# Reading a helical minibinder's interface with RimM

The target is the gammaproteobacterial ribosome maturation factor RimM: MSTATLDLVNIGRITALYGVKGWLKIHSYTENADDVFAYNPWWLKTAHGVKQVEVDEARPHGKGFVAHIKGIDDREQAALFTSVDIAVERHLLPELDEGEYYWNQLEGLAVITTFGDSPQRLGRVIKLMETGANDVIVVGPDDQSIDQRERLIPYVPGQFVLAVDLTAGEMRVDWDPEF

The starting binder, 71 residues long, is: QETEEEKEDREDRRRLMELPYKLQRLFKKIEGPDATMEDILEFSVILQQIIEIGERLRRRRRRRRRRRRRR

Predicted complex (target, then binder):
């Protein structure tokens, strides 16, 4: 069956097996981790294609969650889904204005500042933090960054955040490296 | 003698050298078990100050660039 027109958004990832009865450990990308279980069905982006599944049970476990997929009741079947992204159709999510992004789209992007004469790499987006007003981008250093500093950059498109290029995996910012 | 604009620019840059450190300290506390509502509110106030100061500096830079082009 062709799925050529699905508009899917990643909301989490299956990270490991849990037990022997088909349960799976889940990392949620959503701001409130419980939100990932409000969306059903899931689409799993496997090596062999995208598969639609229904979650029939889920609960918190440690810092993450465990979930059971309807019809997947043993460890061998469940193992086919480890290390895959969980997606849902975009229409199940709140609408975003043009130029807006879900937080999971921003995490991991290389952060390049164009403050000064030449571009400098500050590191990668580790996470975002919600405040009462603007969100904050937490930027951590990596092996290619100019230093080992962690930086908090206000997420203000047009001011501090100049561009997001998801294809290149980069976020361009206007942020003095000394701040 | 320093102009009013130059004085404001110097004060804004001084604040931007200090405010991110305060923000980072509060960030570490907010991530911990002892976060209070007062901490979260202070974080938001400091963040808003950084945004306002940054925008002022950005606007002054754009105005100077435009005046330079007209010459």
């Amino acid at each position: 069956m062709s799925t050529a027109t699905l508009d899917l958004v990643n909301i989490g990832r299956i990270t490991a097996l849990y037990g022997v009865k088909g349960w799976l450990k889940i990392h949620s990308y959503t701001e409130n981790a419980d939100d990932v279980f409000a969306y059903n069905p899931w689409w799993l982006k496997t090596a062999h294609g995208v598969k639609q599944v229904e979650v029939d049970e889920a609960r918190p476990h440690g810092k993450g969650f465990v979930a059971h997929i309807k019809g997947i009741d043993d460890r061998e079947q469940a193992a086919l889904f480890t290390s895959v992204d969980i997606a849902v159709e975009r229409h199940l999510l709140p609408e975003l204005d043009e130029g807006e992004y879900y937080w999971n789209q921003l995490e991991g992007l290389a952060v390049i500042t164009t403050f000064g004469d030449s571009p400098q790499r500050l590191g990668r987006v580790i996470k975002l933090m919600e405040t009462g007003a603007n969100d904050v981008i937490v930027v951590g250093p990596d092996d290619q960054s100019i230093d080992q500093r962690e930086r908090l950059i206000p997420y203000v498109p047009g001011q501090f955040v100049l561009a997001v290029d998801l294809t290149a995996g980069e976020m361009r910012v206007d942020w003095d490296p000394e701040f | 003698q320093e102009t009013e604009e130059e004085k404001e620019d110097r004060e804004d840059r001084r604040r931007l050298m200090e405010l991110p450190y305060k923000l980072q300290r509060l960030f570490k506390k907010i991530e911990g078990p002892d976060a209070t509502m007062e901490d979260i509110l202070e974080f938001s106030v400091i963040l808003q100050q950084i945004i306002e100061i940054g925008e002022r500096l950005r606007r002054r830079r754009r105005r100077r660039r435009r005046r330079r082009r007209r010459r």

The site combines strand residues, including Met129, Val136, Leu152 and Pro154, with loops bearing Asn134, Gln159, Phe160, Trp175 and Phe179. Two binder helices lie against it. Below, residues numbered above 100 are RimM's, and all others are the binder's.

Every structure and binding outcome here is predicted by a model, not measured. Each variant is built on, and compared with, the best design so far, called the working design.

## Along the strands and neighbouring loops

Binder Gln24 hydrogen-bonds to the Glu150 backbone and touches Leu152, while Leu47 rests against Thr131, Asn134, Val136 and Pro154. Is there any binding benefit from p.Gln24Arg/p.Leu47Phe? None; the pair is a predicted liability. No reliable pose emerges, and neither substitution can be blamed separately.

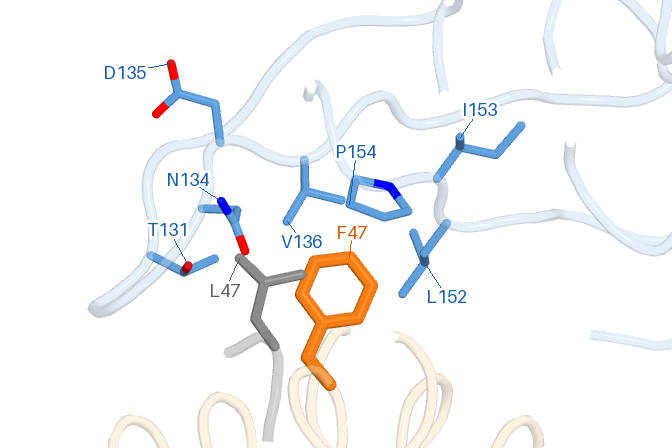
The p.Leu47Phe substitution, with the old side chain gray, the new one orange and target residues, including Asn134, Val136 and Pro154, blue. The close-ups each come from a single predicted structure, whose polar contacts are dashed; the text follows the consensus of the predictions, so the two can differ.

Leu23 leans on the target's Leu152. Is p.Leu23Glu worth pursuing? No, it is predicted to bind worse. Its placement is uncertain, but burying a carboxylate against leucine would plausibly be costly.

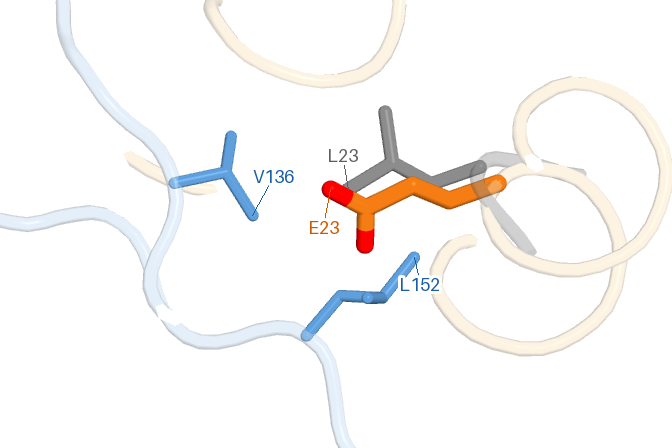
The p.Leu23Glu substitution beside target Val136 and Leu152.

Ile51 nestles among Asn134, Pro154, Val156 and Phe160, and its backbone hydrogen-bonds to Gln159. Would p.Ile51Tyr leave binding unaffected? No, predicted binding drops. The variant has no dependable pose; perhaps the ring is too bulky here.

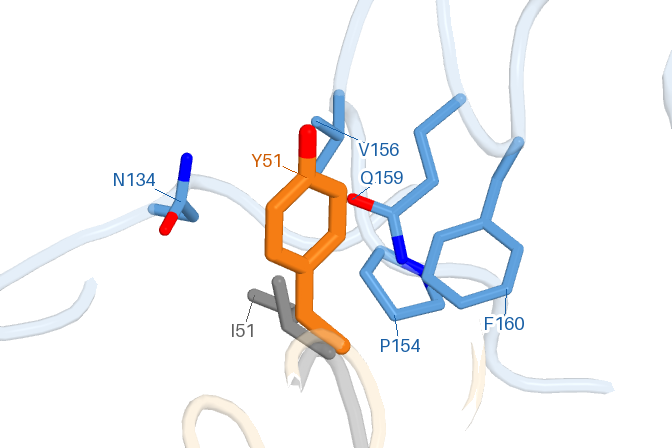
The p.Ile51Tyr variant overlaid on the earlier pose, near target Pro154, Val156 and Phe160.

Gly54 only grazes Gln159 and Phe160. Does p.Gly54Leu bring any benefit? None; computed binding suffers. The binder cannot be placed with confidence, and glycine may be permitting a close approach that leucine blocks.

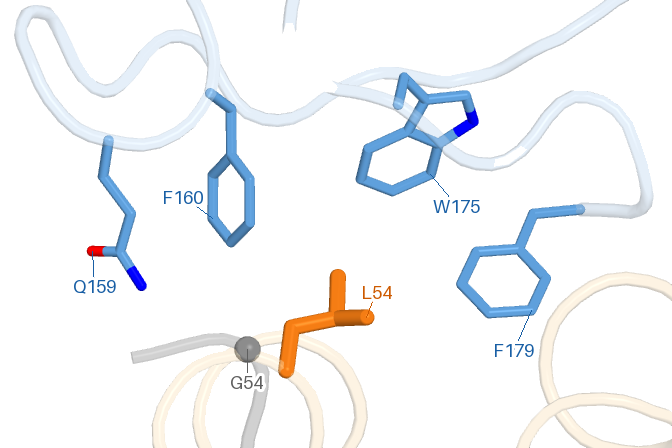
The p.Gly54Leu substitution with target Gln159, Phe160 and Trp175.

Ile50 contacts Trp175, and Glu55 brushes Gln159. Is p.Ile50Leu/p.Glu55Lys worth taking further? No, modelled binding is weaker. Without a trustworthy pose, the contacts cannot say whether shape or charge is responsible.

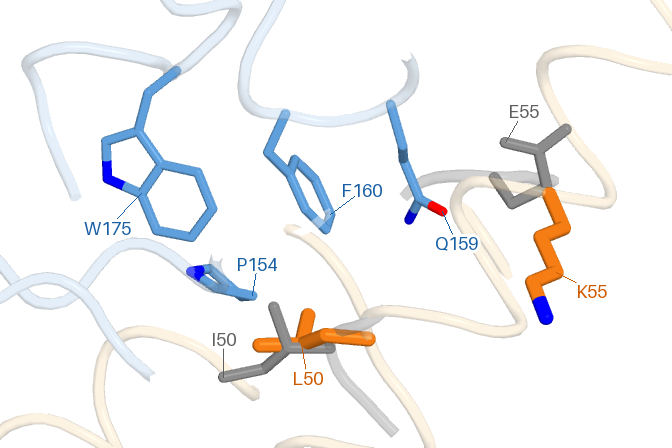
The p.Ile50Leu/p.Glu55Lys pair with target Gln159, Phe160 and Trp175.

Return to Leu47, lying against Thr131, Asn134, Val136 and Pro154. Is it true that p.Leu47His makes no difference? No, expected binding falls, and the pose becomes doubtful. As with phenylalanine, a rigid ring may fit poorly.

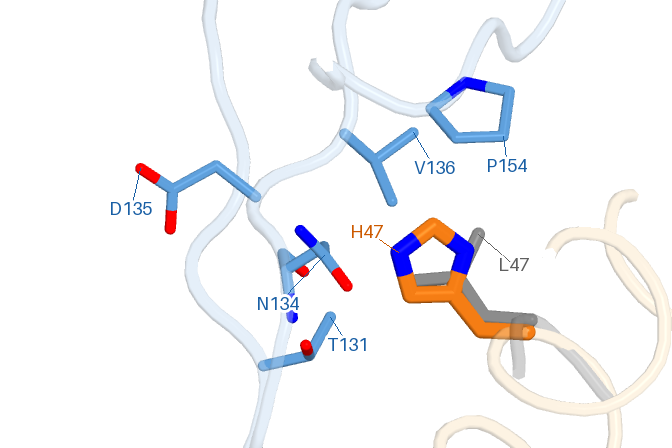
The p.Leu47His variant overlaid on the earlier pose, near target Asn134, Val136 and Pro154.

Val45 has no lasting contact with RimM. Is anything gained from p.Val45Lys? No benefit and no harm are predicted. Lysine also stays clear of the target, which probably explains the tolerance. Elsewhere, Pro20 gains Trp175, and Phe160 trades Ile51 for Ile50. Valine stays.

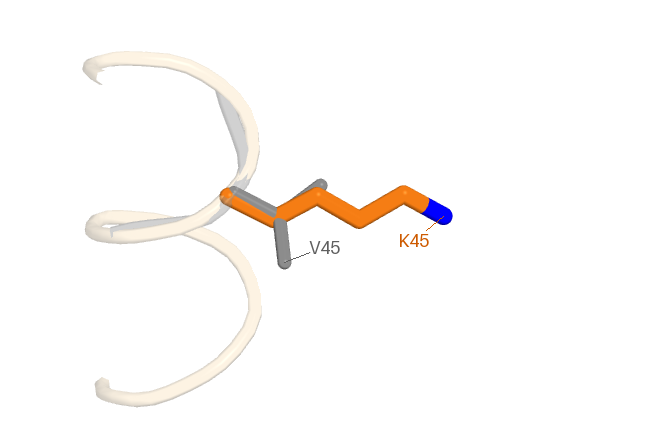
The p.Val45Lys substitution, with no target residue near enough to draw.

Glu31 forms a salt bridge with Lys127, and Ile51 sits by Pro154, Val156 and Phe160. Does p.Glu31His/p.Ile51Trp merit pursuit? No, it is predicted to bind worse, with no settled pose. Either the lost charge or the added bulk could be responsible. The starting sequence remains the working design.

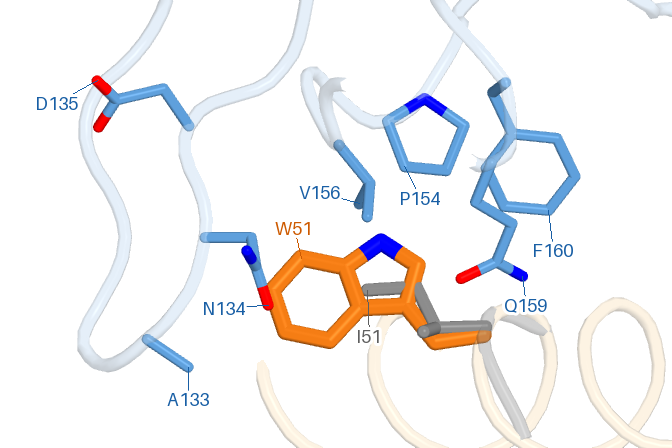
The p.Ile51Trp substitution overlaid on the earlier pose, near target Asn134, Val156 and Phe160.

## Around Leu152 and the aromatic tail

Pro20, in the first helix, touches Phe179. Would binding be unaffected by p.Pro20Gln? No, predicted binding rises. Glutamine reaches both Trp175 and Phe179, although Ile50 loses Trp175. Longer reach may help, as may removing a proline from a helix. This becomes the working design.

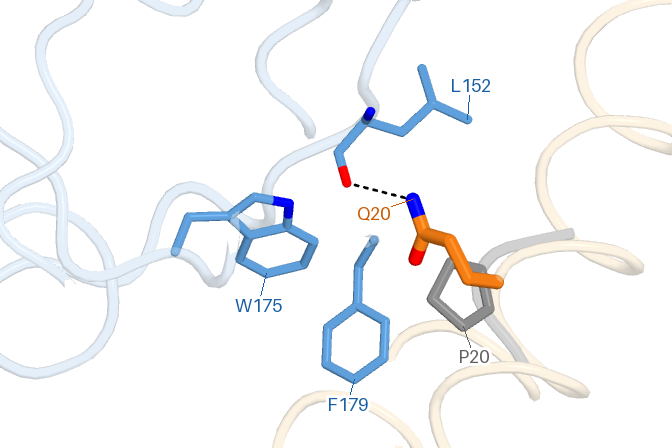
The p.Pro20Gln substitution with target Leu152, Trp175 and Phe179.

Lys28 makes a salt bridge with Glu150. Any benefit from p.Lys28Tyr? Neither benefit nor harm is computed. Tyrosine hydrogen-bonds to the same glutamate, apparently an even trade, and lysine is retained.

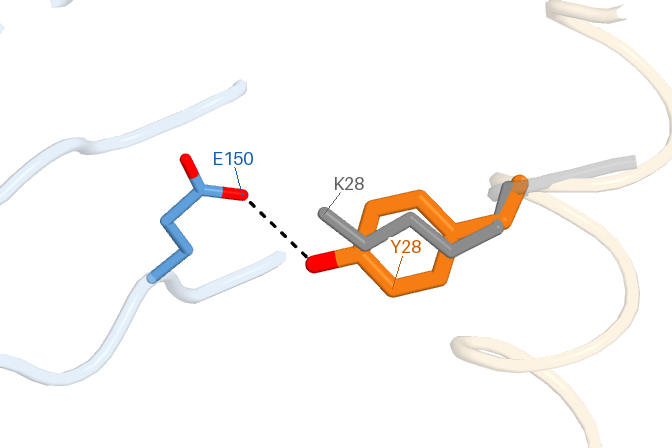
The p.Lys28Tyr substitution beside target Glu150.

Gln24 holds the Glu150 backbone and touches Leu152, while Ile51 meets Asn134, Pro154 and Val156. Is p.Gln24His/p.Ile51Trp worth pursuing? No, predicted binding is far worse, and no credible pose results. Histidine may contribute, but the earlier aromatic substitutions also suggest crowding at position 51.

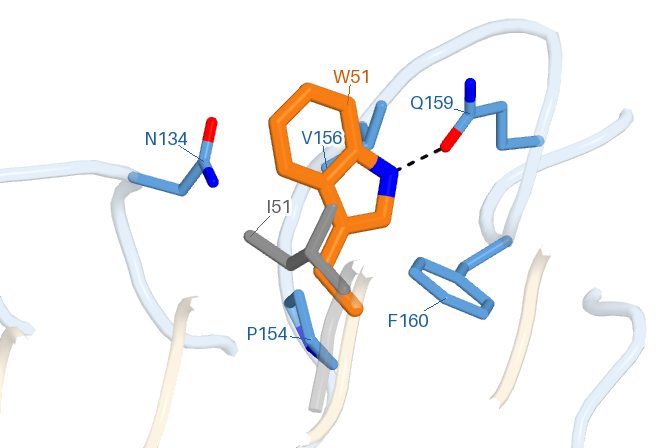
The p.Ile51Trp substitution with target Asn134, Pro154 and Val156.

Leu23 contacts Leu152, and Arg61 pairs with the charge of Asp174. Would p.Leu23Gly/p.Arg61Leu leave binding intact? No, modelled binding drops, leaving the placement unclear. Lost hydrophobic packing, a more flexible helix and the missing salt bridge are all possible causes.

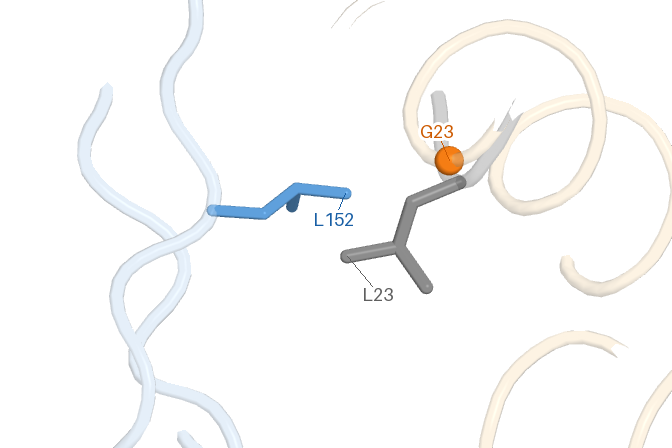
The p.Leu23Gly substitution beside target Leu152.

Gln20 lies against Trp175 and Phe179, while Phe43 covers Met129, Thr131, Val136 and Leu152. Does p.Gln20Ile/p.Phe43Asn offer anything? No predicted gain, but no loss. Isoleucine keeps both aromatic partners, whereas Asn43 only skims Thr131. Phe27 leaves Val138 and picks up Thr131 and Val136, possibly compensating. Neither substitution is kept.

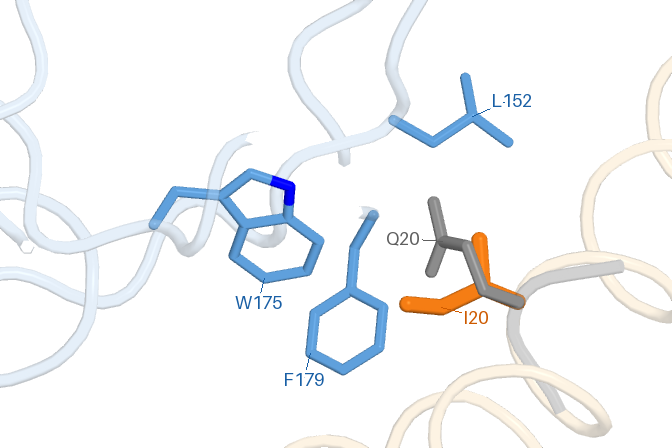
The p.Gln20Ile substitution with target Leu152, Trp175 and Phe179.

## The Met129 face and the Gln159 loop

Phe27 rests on Lys127, Met129, Val138 and Leu152, and Leu47 on Asn134, Val136 and Pro154. Is p.Phe27Tyr/p.Leu47Asn worth pursuing? Yes, it is predicted to bind far better. Tyrosine keeps the ring's partners except Lys127. Asn47 hydrogen-bonds to the Asn134 backbone while still touching Val136 and Pro154. A compact amide satisfying a backbone group is an appealing explanation, but neither substitution is tested alone. Both enter the working design.

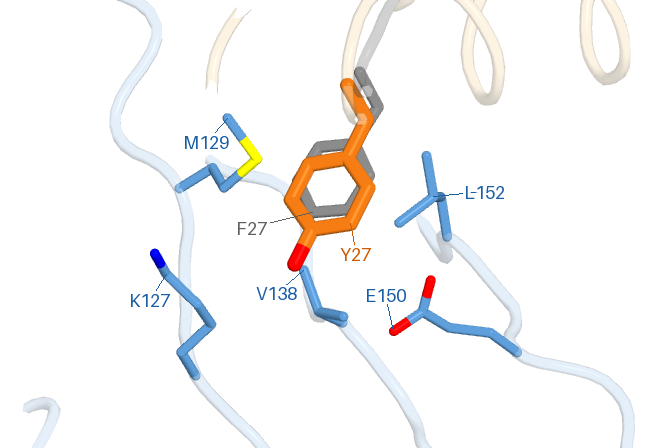
The p.Phe27Tyr substitution with target Met129, Val138 and Leu152.

Arg58 hydrogen-bonds to the backbones of Gly158 and Gln159 and forms a salt bridge with Asp174. Is it true that p.Arg58Ala would leave binding unaffected? Yes, the prediction is essentially unchanged, although alanine makes no persistent contact. Arginine's bonds may only just repay the cost of ordering and desolvating it. The working design is unchanged.

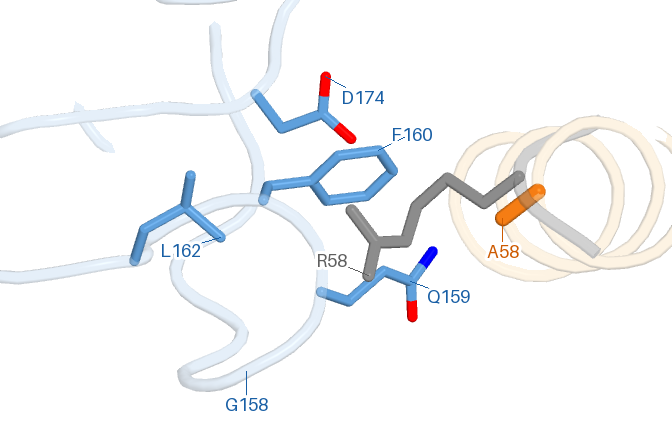
The p.Arg58Ala substitution with target Gly158, Gln159 and Asp174.

Gln20 now hydrogen-bonds to the Leu152 backbone, and Tyr27 touches Met129, Val138 and Leu152. Any benefit from p.Gln20His/p.Tyr27Glu? None is predicted, nor any harm. Histidine meets Trp175 and Phe179. Glu27 keeps Met129 and Leu152 and gains a salt bridge to Lys127, perhaps offset by repulsion from nearby Glu150. The pair is not carried forward.

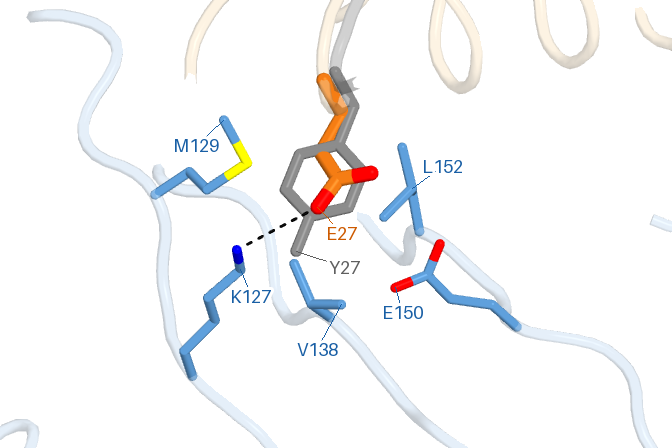
The p.Tyr27Glu substitution with target Lys127, Met129 and Glu150.

Consider Arg58 again, bonded to Gly158, Gln159 and Asp174. Is p.Arg58Gln worth taking up? Yes, computed binding improves. Glutamine hydrogen-bonds to Asp174 and to both the backbone and side chain of Gln159, and lies against Phe160. Since alanine merely matches arginine, the gain likely reflects how well this shorter amide fits. It joins the working design.

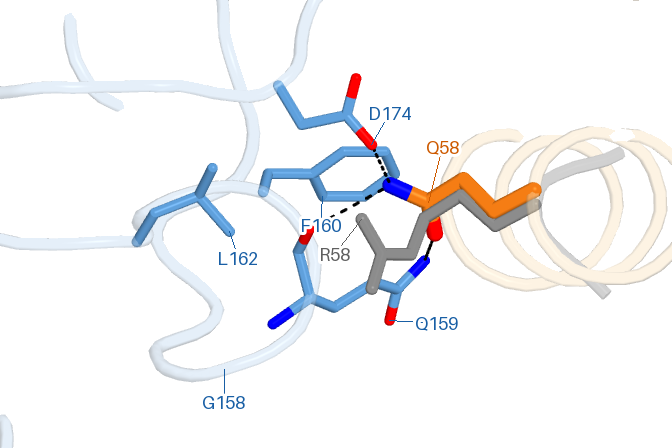
The p.Arg58Gln substitution with target Gln159, Phe160 and Asp174.

Leu16 touches Phe179, and Glu55 rests on Gln159. Would p.Leu16Val/p.Glu55Ile leave binding as it is? Yes, predicted binding is about the same. Each new residue keeps its predecessor's partner, and gains at Phe179 may balance losses at Pro154 and Gln159 elsewhere. Neither is adopted.

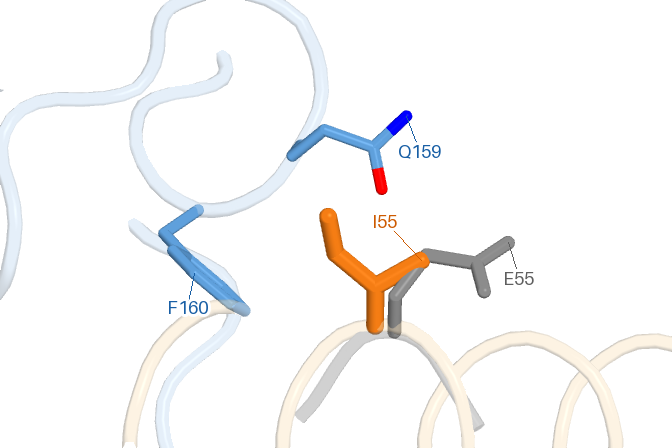
The p.Glu55Ile substitution with target Gln159 and Phe160.

## The whole interface

The best design carries p.Pro20Gln/p.Phe27Tyr/p.Leu47Asn/p.Arg58Gln. It has a confidently modelled interface and is predicted to bind far better than the start.

Its sequence is: QETEEEKEDREDRRRLMELQYKLQRLYKKIEGPDATMEDILEFSVINQQIIEIGERLQRRRRRRRRRRRRR

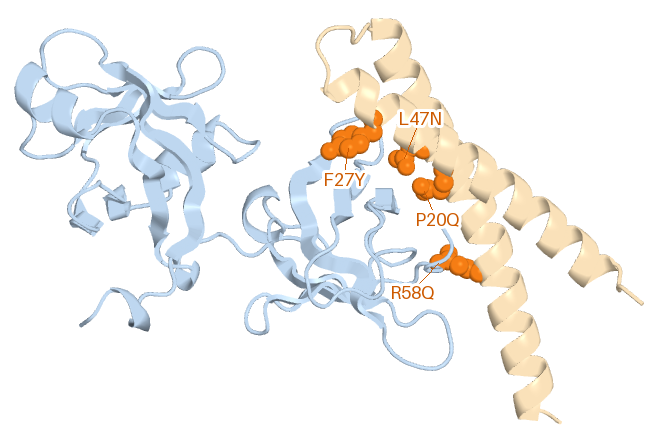
The final complex, with RimM pale blue, the binder pale orange and side chains that differ from the start as orange spheres.

What, then, does RimM want from a binder? The predictions favor aliphatic contacts: Leu23 against Leu152, and Ile51 among Pro154, Val156 and Phe160. Around these they favor neutral amides that reach the target's backbone: Gln20 at Leu152, Gln58 at Gln159, and Asn47 at Asn134, the last supported only together with Tyr27 on the Met129 face. Gln24 and the salt bridges from Glu31 and Arg61 also persist, though none is tested alone.

Positions 28 and 45 tolerate the substitutions tried, as do 16, 20, 27, 43 and 55 in particular pairs. The predictions disfavor glutamate at 23, leucine in place of Gly54, and rings at 47 or 51.